Researcher: The target is an HD/PDEase domain-containing protein from Eubacteriales.

Target sequence: MSDFIDALKIAEKYYNKDAFYHAVRVTVNVANNNLIPVDKLDDCIVLALMHDLLEDTDFNLEDYNGCFNYRVETCLNLITKNKEDTYEQYLNKIKENYINYPEAYLVKLADVKDHLTQIETLTDELKEKYLKALPCLL

Starting nanobody, numbered sequentially rather than by an antibody scheme: QVQLQESGGGLVQPGGSLRLSCAASGSTSSILAMGWYRQAPGKQRELVAAITRSGSIEYADSVKGRFTISRDNAKNTVYLQMNSLKPEDTAVYYCTALSTRTRSFYWGQGTQVTVSS

The two are predicted to dock like this:
Amino acid sequence: MSDFIDALKIAEKYYNKDAFYHAVRVTVNVANNNLIPVDKLDDCIVLALMHDLLEDTDFNLEDYNGCFNYRVETCLNLITKNKEDTYEQYLNKIKENYINYPEAYLVKLADVKDHLTQIETLTDELKEKYLKALPCLL
Amino acid sequence: QVQLQESGGGLVQPGGSLRLSCAASGSTSSILAMGWYRQAPGKQRELVAAITRSGSIEYADSVKGRFTISRDNAKNTVYLQMNSLKPEDTAVYYCTALSTRTRSFYWGQGTQVTVSS
């Protein structure tokens, strides 16, 4: 519970309006996913809210020492794309770590789902990207 | 690139103790987390214990209260104190490091831990 409140405050502080609503929609997709084990749901919800912070904002985990547990910190790193990786290489890393870190996989799947359903922002380039993402993840 | 050197495995009787060490070298400033995984024959590699640079610690449920992970930041070294060992703890133990630069895990070569009378 406190991790969620901290994540929400950070999300409001760092995301612009569109990014904040995206993060909230991904969080709702995660919360509605009955396949997520009960013992991982809270971490997935926190991760969903935070999933773009390292990639798209000036957020720095070192400014928030002690706020988040090992799984959230680790999965946030795994779900953040390294600039030197192709998108396919990035998705394959998430898939390969599924057994030990399913939280990153489950949140990324919810993220791709949100992008594919947001018609007003889905350019032809983004559509191609996310339609290619599904085969890599599934 | 991060290189990992493990030590401290071996054969021990049930109820005994072992201490594993893992030293990281190379691009160590990028390490977010270090930890230990284990793999028993016919099973998948599973997390045992891990610690982040911020000090957050995770243990597998099967080892809580028996194993303790610790870190010496000055030496980029992580330790696993394994007490009250059981035959079920028998496995190859792998040191890992997660890099924020490559967003990837690096793995040691593994050290065998065998708990048998």

Modeller: All structures and effects here are computed, and none is measured by experiment.

Researcher: The first candidate combines E58→V in CDR2 with T100→N and R101→L in CDR3. How does it compare with the starting baseline?

Modeller: The predicted effect is negative. The nanobody's E58 lies against the target's Y70 and forms a salt bridge with its R71, whereas valine keeps only the Y70 contact. Positions 100 and 101 merely graze the target before and after. The missing charge pair is a plausible cause, though these edits are not separated.

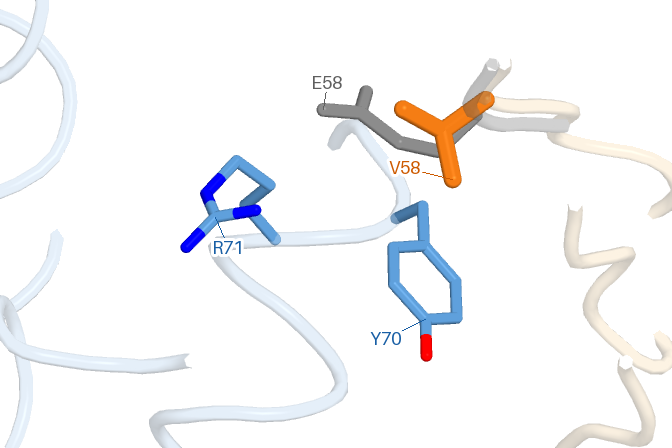
E58→V beside the target's Y70 and R71, with the old side chain gray, the new one orange and target residues blue. Here and below, any dashes link polar atoms that lie close in one sampled model; a bond that most other predictions lack is treated as absent in the text.

Researcher: What about R53→N in CDR2?

Modeller: The prediction is essentially unchanged, so the baseline stays. Arginine forms a salt bridge with the target's E62, while asparagine makes no lasting contact. That bridge seems to add little, perhaps because water competes for exposed charges.

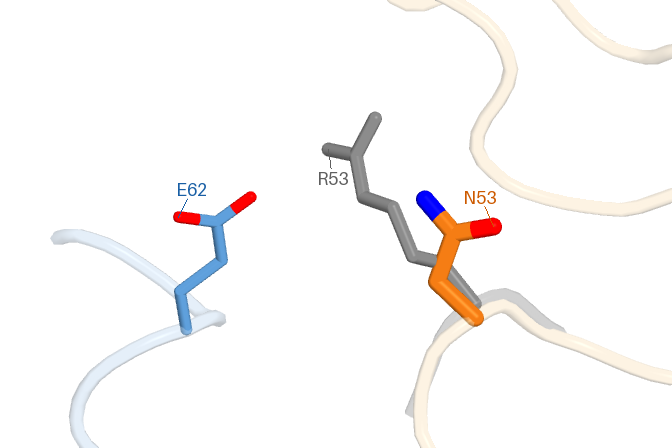
R53→N with the target's E62.

Researcher: And A33→L in CDR1?

Modeller: That gives a large predicted loss. Alanine only brushes the target's Y70, and leucine presses against it. The added contact does not itself explain the result, but the space may be too tight for a larger side chain.

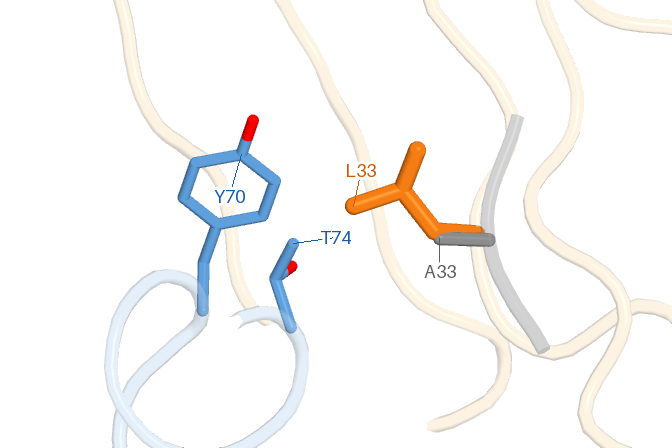
A33→L near the target's Y70 and T74.

Researcher: What does E58→W do?

Modeller: Its predicted effect is negative. Tryptophan touches both Y70 and R71 on the target but cannot form the salt bridge. In the nanobody's framework, L47 gains contact with the target's Y70 and Y101, while Y37 stops resting against Y101. Aromatic bulk appears to be a poor substitute for the charge.

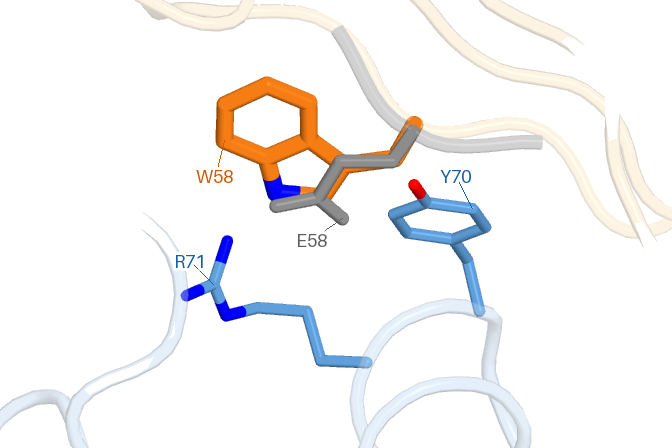
E58→W with the target's Y70 and R71.

Researcher: How does T52→K in CDR2 fare together with S99→R and F105→L in CDR3?

Modeller: They bring a predicted loss. Threonine 52 rests on the target's Y70, whereas lysine forms a salt bridge with E73 and a hydrogen bond to the F68 backbone. Arginine 99 loses the backbone hydrogen bond that serine makes to the target's N77. Leucine 105 keeps the target's Y101 but trades L78 and N97 for T74. Framework contacts with the target's N100 also slip, and no single edit can be blamed.

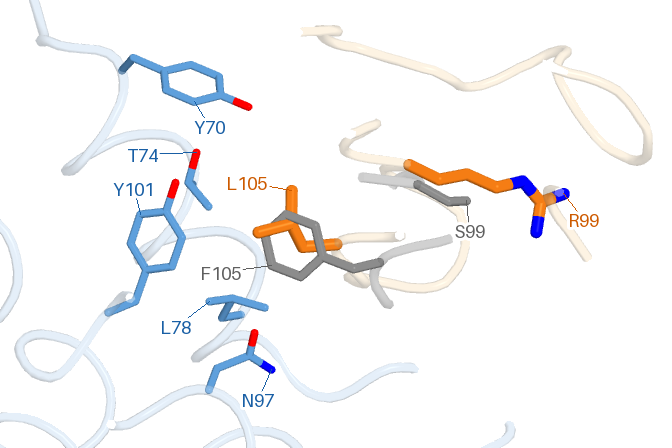
F105→L and S99→R with the target's Y70, T74, L78, N97 and Y101.

Researcher: What happens with R103→L in CDR3?

Modeller: The predicted loss is large. Arginine hydrogen-bonds to the target's N77 and lies along T80 and N82 in the adjoining loop. With leucine, the nanobody cannot be placed reliably, so its contacts are unknown. This polar patch probably needs a hydrogen-bonding partner.

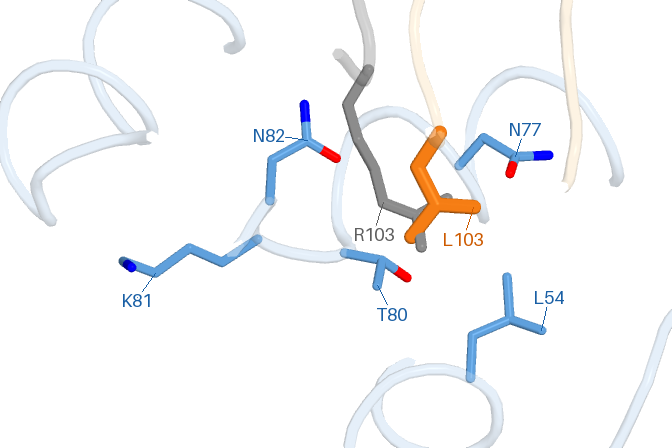
R103→L with the target's L54, N77, T80, K81 and N82.

Researcher: Suppose R53→N comes with E58→D and T100→S.

Modeller: The combined predicted effect is negative. Asparagine 53 again gives up the bridge to the target's E62, and serine 100 scarcely reaches the target. Aspartate 58 retains the Y70 contact and R71 salt bridge, with less packing against R71. The nanobody's R101 and R103 gain hydrogen bonds to the target's N82, while its S54 leaves N65. The contacts offer no clear cause.

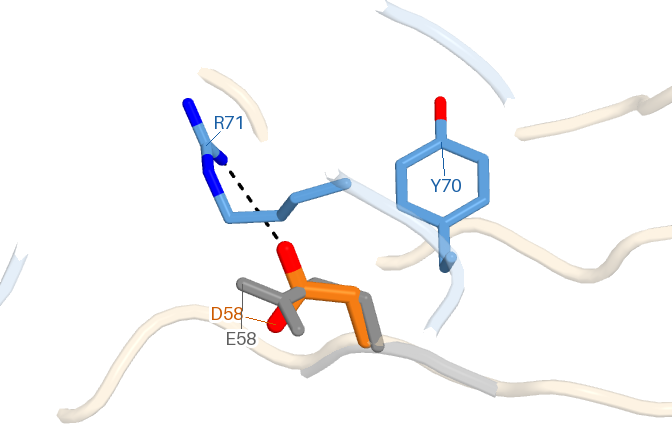
E58→D beside the target's Y70 and R71.

Researcher: And T100→S alone?

Modeller: The predicted effect is neutral, and the edit is not kept. Either side chain only skims the target's N77, although the nanobody's F105 now touches T74. With R53→N also neutral alone, suspicion in the previous candidate falls on E58→D.

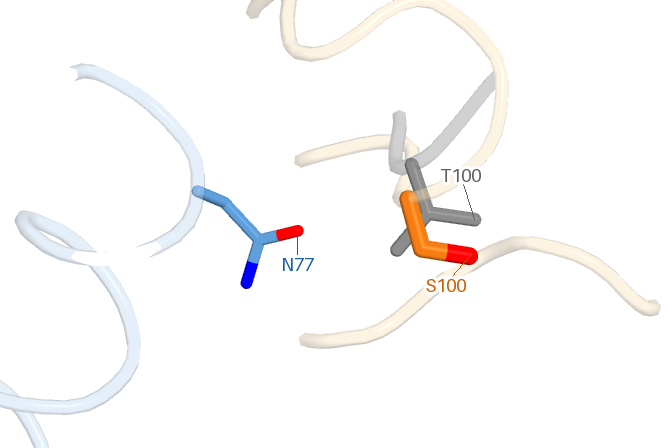
T100→S near the target's N77.

Researcher: What about R103→N?

Modeller: This is a predicted loss. Asparagine hydrogen-bonds to the target's N77 and its backbone, but lacks arginine's packing along N77, T80 and N82. The nanobody's R101 adds a backbone bond to N82. Polarity seems to preserve the pose, while a short side chain leaves the patch less well covered.

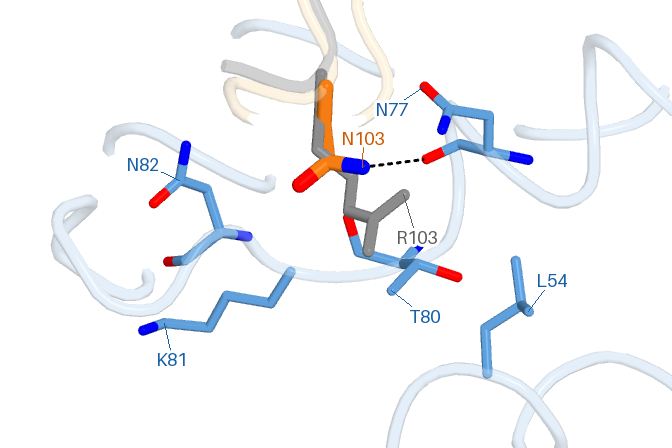
R103→N with the target's L54, N77, T80, K81 and N82.

Researcher: How does S54→A in CDR2 turn out?

Modeller: The predicted effect is positive, and this candidate becomes the baseline. Alanine keeps serine's contact with the target's N65 and gives up its hydrogen bond to E73. Nearby, the nanobody's S56 gains a bond to the target's Y70 backbone. Removing the hydroxyl may let the loop settle more favorably.

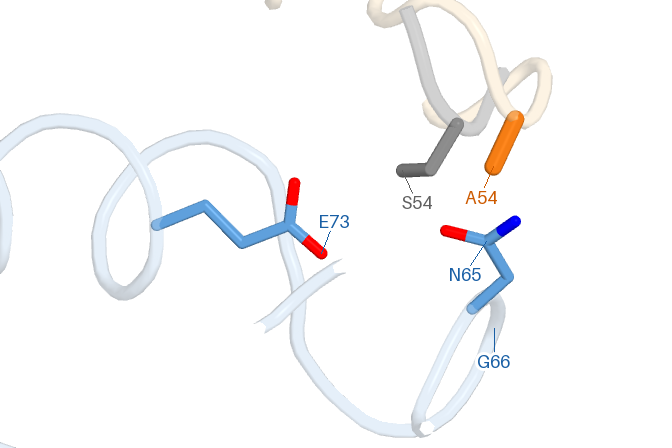
S54→A with the target's N65, G66 and E73.

Researcher: With A54 in place, what does L98→K in CDR3 do?

Modeller: It causes a large predicted loss. Leucine sits against T74 on a target helix, and the lysine variant has no dependable pose. A likely explanation is that lysine puts a charge where the interface shields it from water.

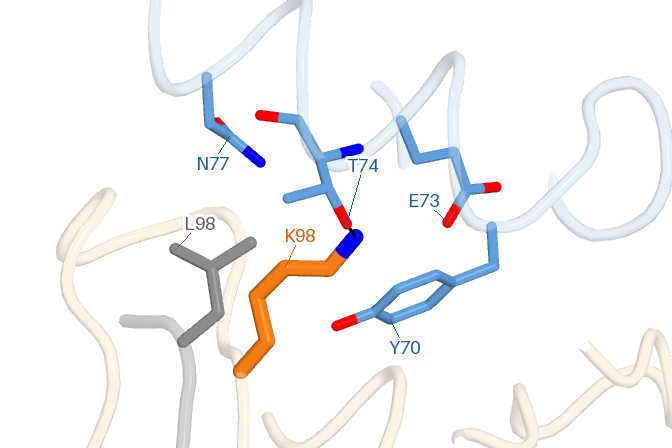
L98→K with the target's Y70, E73, T74 and N77.

Researcher: And L32→Y in CDR1?

Modeller: There is a predicted gain, so Y32 joins A54 in the baseline. Leucine touches the target's E73, while tyrosine also reaches L61 and hydrogen-bonds to E73. A ring tipped with a hydroxyl seems well suited to this mixed greasy and acidic surface. The nanobody's T52 also bonds to E73, and its R53 lies closer against E62. The gain comes despite its A33 leaving the target's Y70 and its R45 and L47 losing backbone bonds to N100.

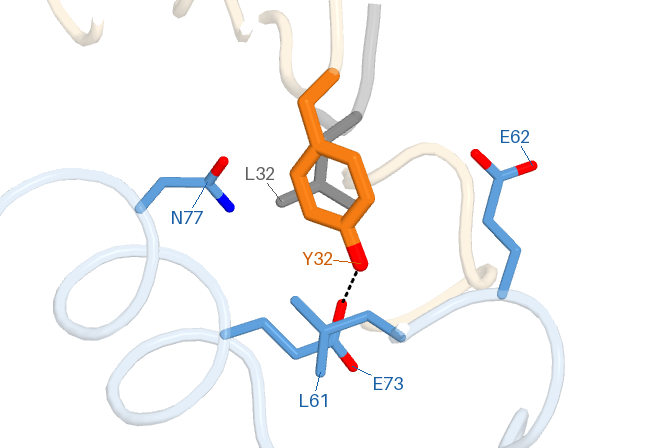
L32→Y with the target's L61, E62, E73 and N77.

Researcher: How does E58→D do alone on this baseline?

Modeller: The predicted effect is negative. Aspartate still touches the target's Y70, but here the salt bridge to R71 disappears, while the nanobody's R103 picks up contact with N82. Aspartate is one carbon shorter than glutamate and makes that bridge in the earlier combination, so it can reach, but probably less comfortably.

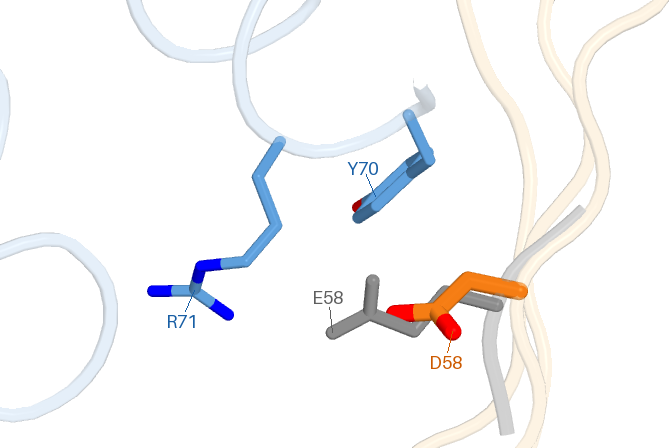
E58→D with the target's Y70 and R71.

Researcher: What about R103→K?

Modeller: The result is a predicted loss. Lysine preserves the hydrogen bond to the target's N77 and the contact with T80, and adds packing against N77 and N82. The contacts do not account for the drop. Arginine's flat, broad tip may fit in a way that positive charge alone cannot reproduce.

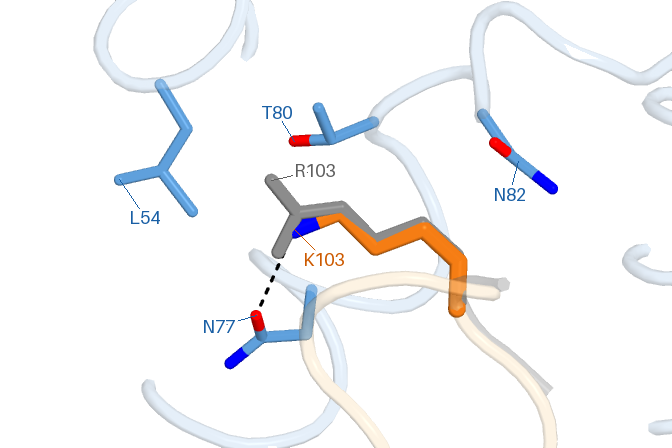
R103→K with the target's L54, N77, T80 and N82.

Researcher: What comes of I51→E and R53→N in CDR2, plus S104→D in CDR3?

Modeller: Together they give a predicted gain, and all three enter the baseline. Position 51 has no persistent target contact with either residue. Asparagine 53 replaces the salt bridge to the target's E62 with a hydrogen bond, and the nanobody's Y32 now touches E62 too. Serine 104 hydrogen-bonds to the target's K93, whereas aspartate lies against K93 and bonds to N97. An acid beside a lysine is chemically reasonable, but the credit belongs to the set.

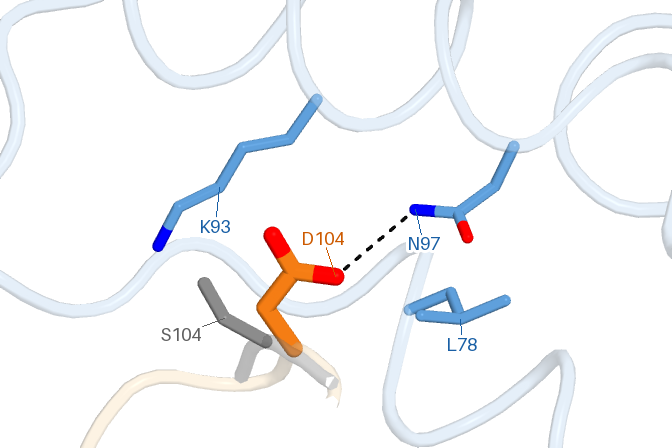
S104→D with the target's L78, K93 and N97.

Researcher: And F105→L by itself?

Modeller: Its predicted effect is negative. Leucine keeps phenylalanine's contacts with the target's L78 and Y101 and adds T74, while the nanobody's W107 reaches N100. In CDR2, however, N53 loses its bond to the target's E62 and S56 its packing against Y70. The ring may fill this hydrophobic spot better and help hold the wider interface in position.

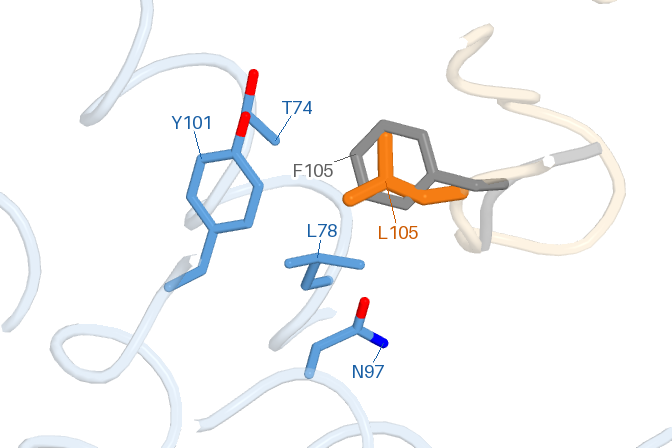
F105→L with the target's T74, L78, N97 and Y101.

Researcher: What does R103→I give?

Modeller: It gives a large predicted loss. Arginine bonds to the target's N77 and rests along N77 and T80, but with isoleucine the docking is too uncertain to describe. As with leucine, a purely hydrophobic side chain seems unsuited to these polar neighbors.

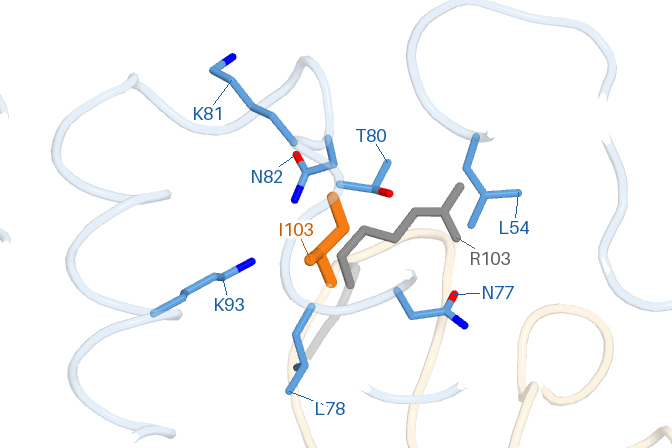
R103→I laid onto the earlier design's pose, with the target's L54, N77, L78, T80, K81, N82 and K93.

Researcher: Which design is best overall?

Modeller: The one carrying L32→Y, I51→E, R53→N, S54→A and S104→D. It shows a large predicted gain over the start, and its interface is modelled with confidence.

Its sequence is: QVQLQESGGGLVQPGGSLRLSCAASGSTSSIYAMGWYRQAPGKQRELVAAETNAGSIEYADSVKGRFTISRDNAKNTVYLQMNSLKPEDTAVYYCTALSTRTRDFYWGQGTQVTVSS

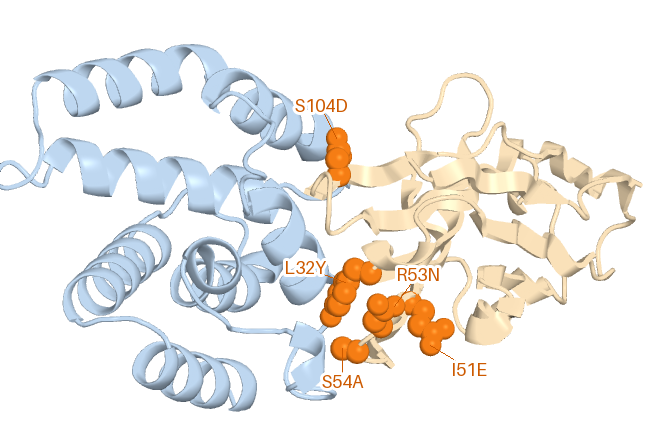
The whole final complex, with the target pale blue, the nanobody pale orange and side chains that differ from the start as orange spheres.

Researcher: What does this target want from a binder?

Modeller: In CDR3, the predictions favor arginine at 103 against the target's N77 and T80, leucine at 98 against T74 and N77, and phenylalanine at 105 against L78 and Y101. In CDR1, they favor tyrosine at 32, spanning the target's L61, E62 and E73. In CDR2, they favor alanine at 54 beside the target's N65, and glutamate at 58, with the charge and length to meet R71.

The nanobody's A50, T52 and S56 surround the target's Y70, and its framework Y37 and Q44 meet the stretch from I99 to Y101, though none is varied alone. Its E51, N53 and D104 are favored as a group, while position 100 tolerates either threonine or serine.

The predictions weigh most heavily against leucine or isoleucine at 103, lysine at 98 and the bulk of leucine at 33. They also disfavor seemingly conservative swaps, namely aspartate at 58, lysine at 103 and leucine at 105, which suggests that shape and reach matter here as well as chemical class.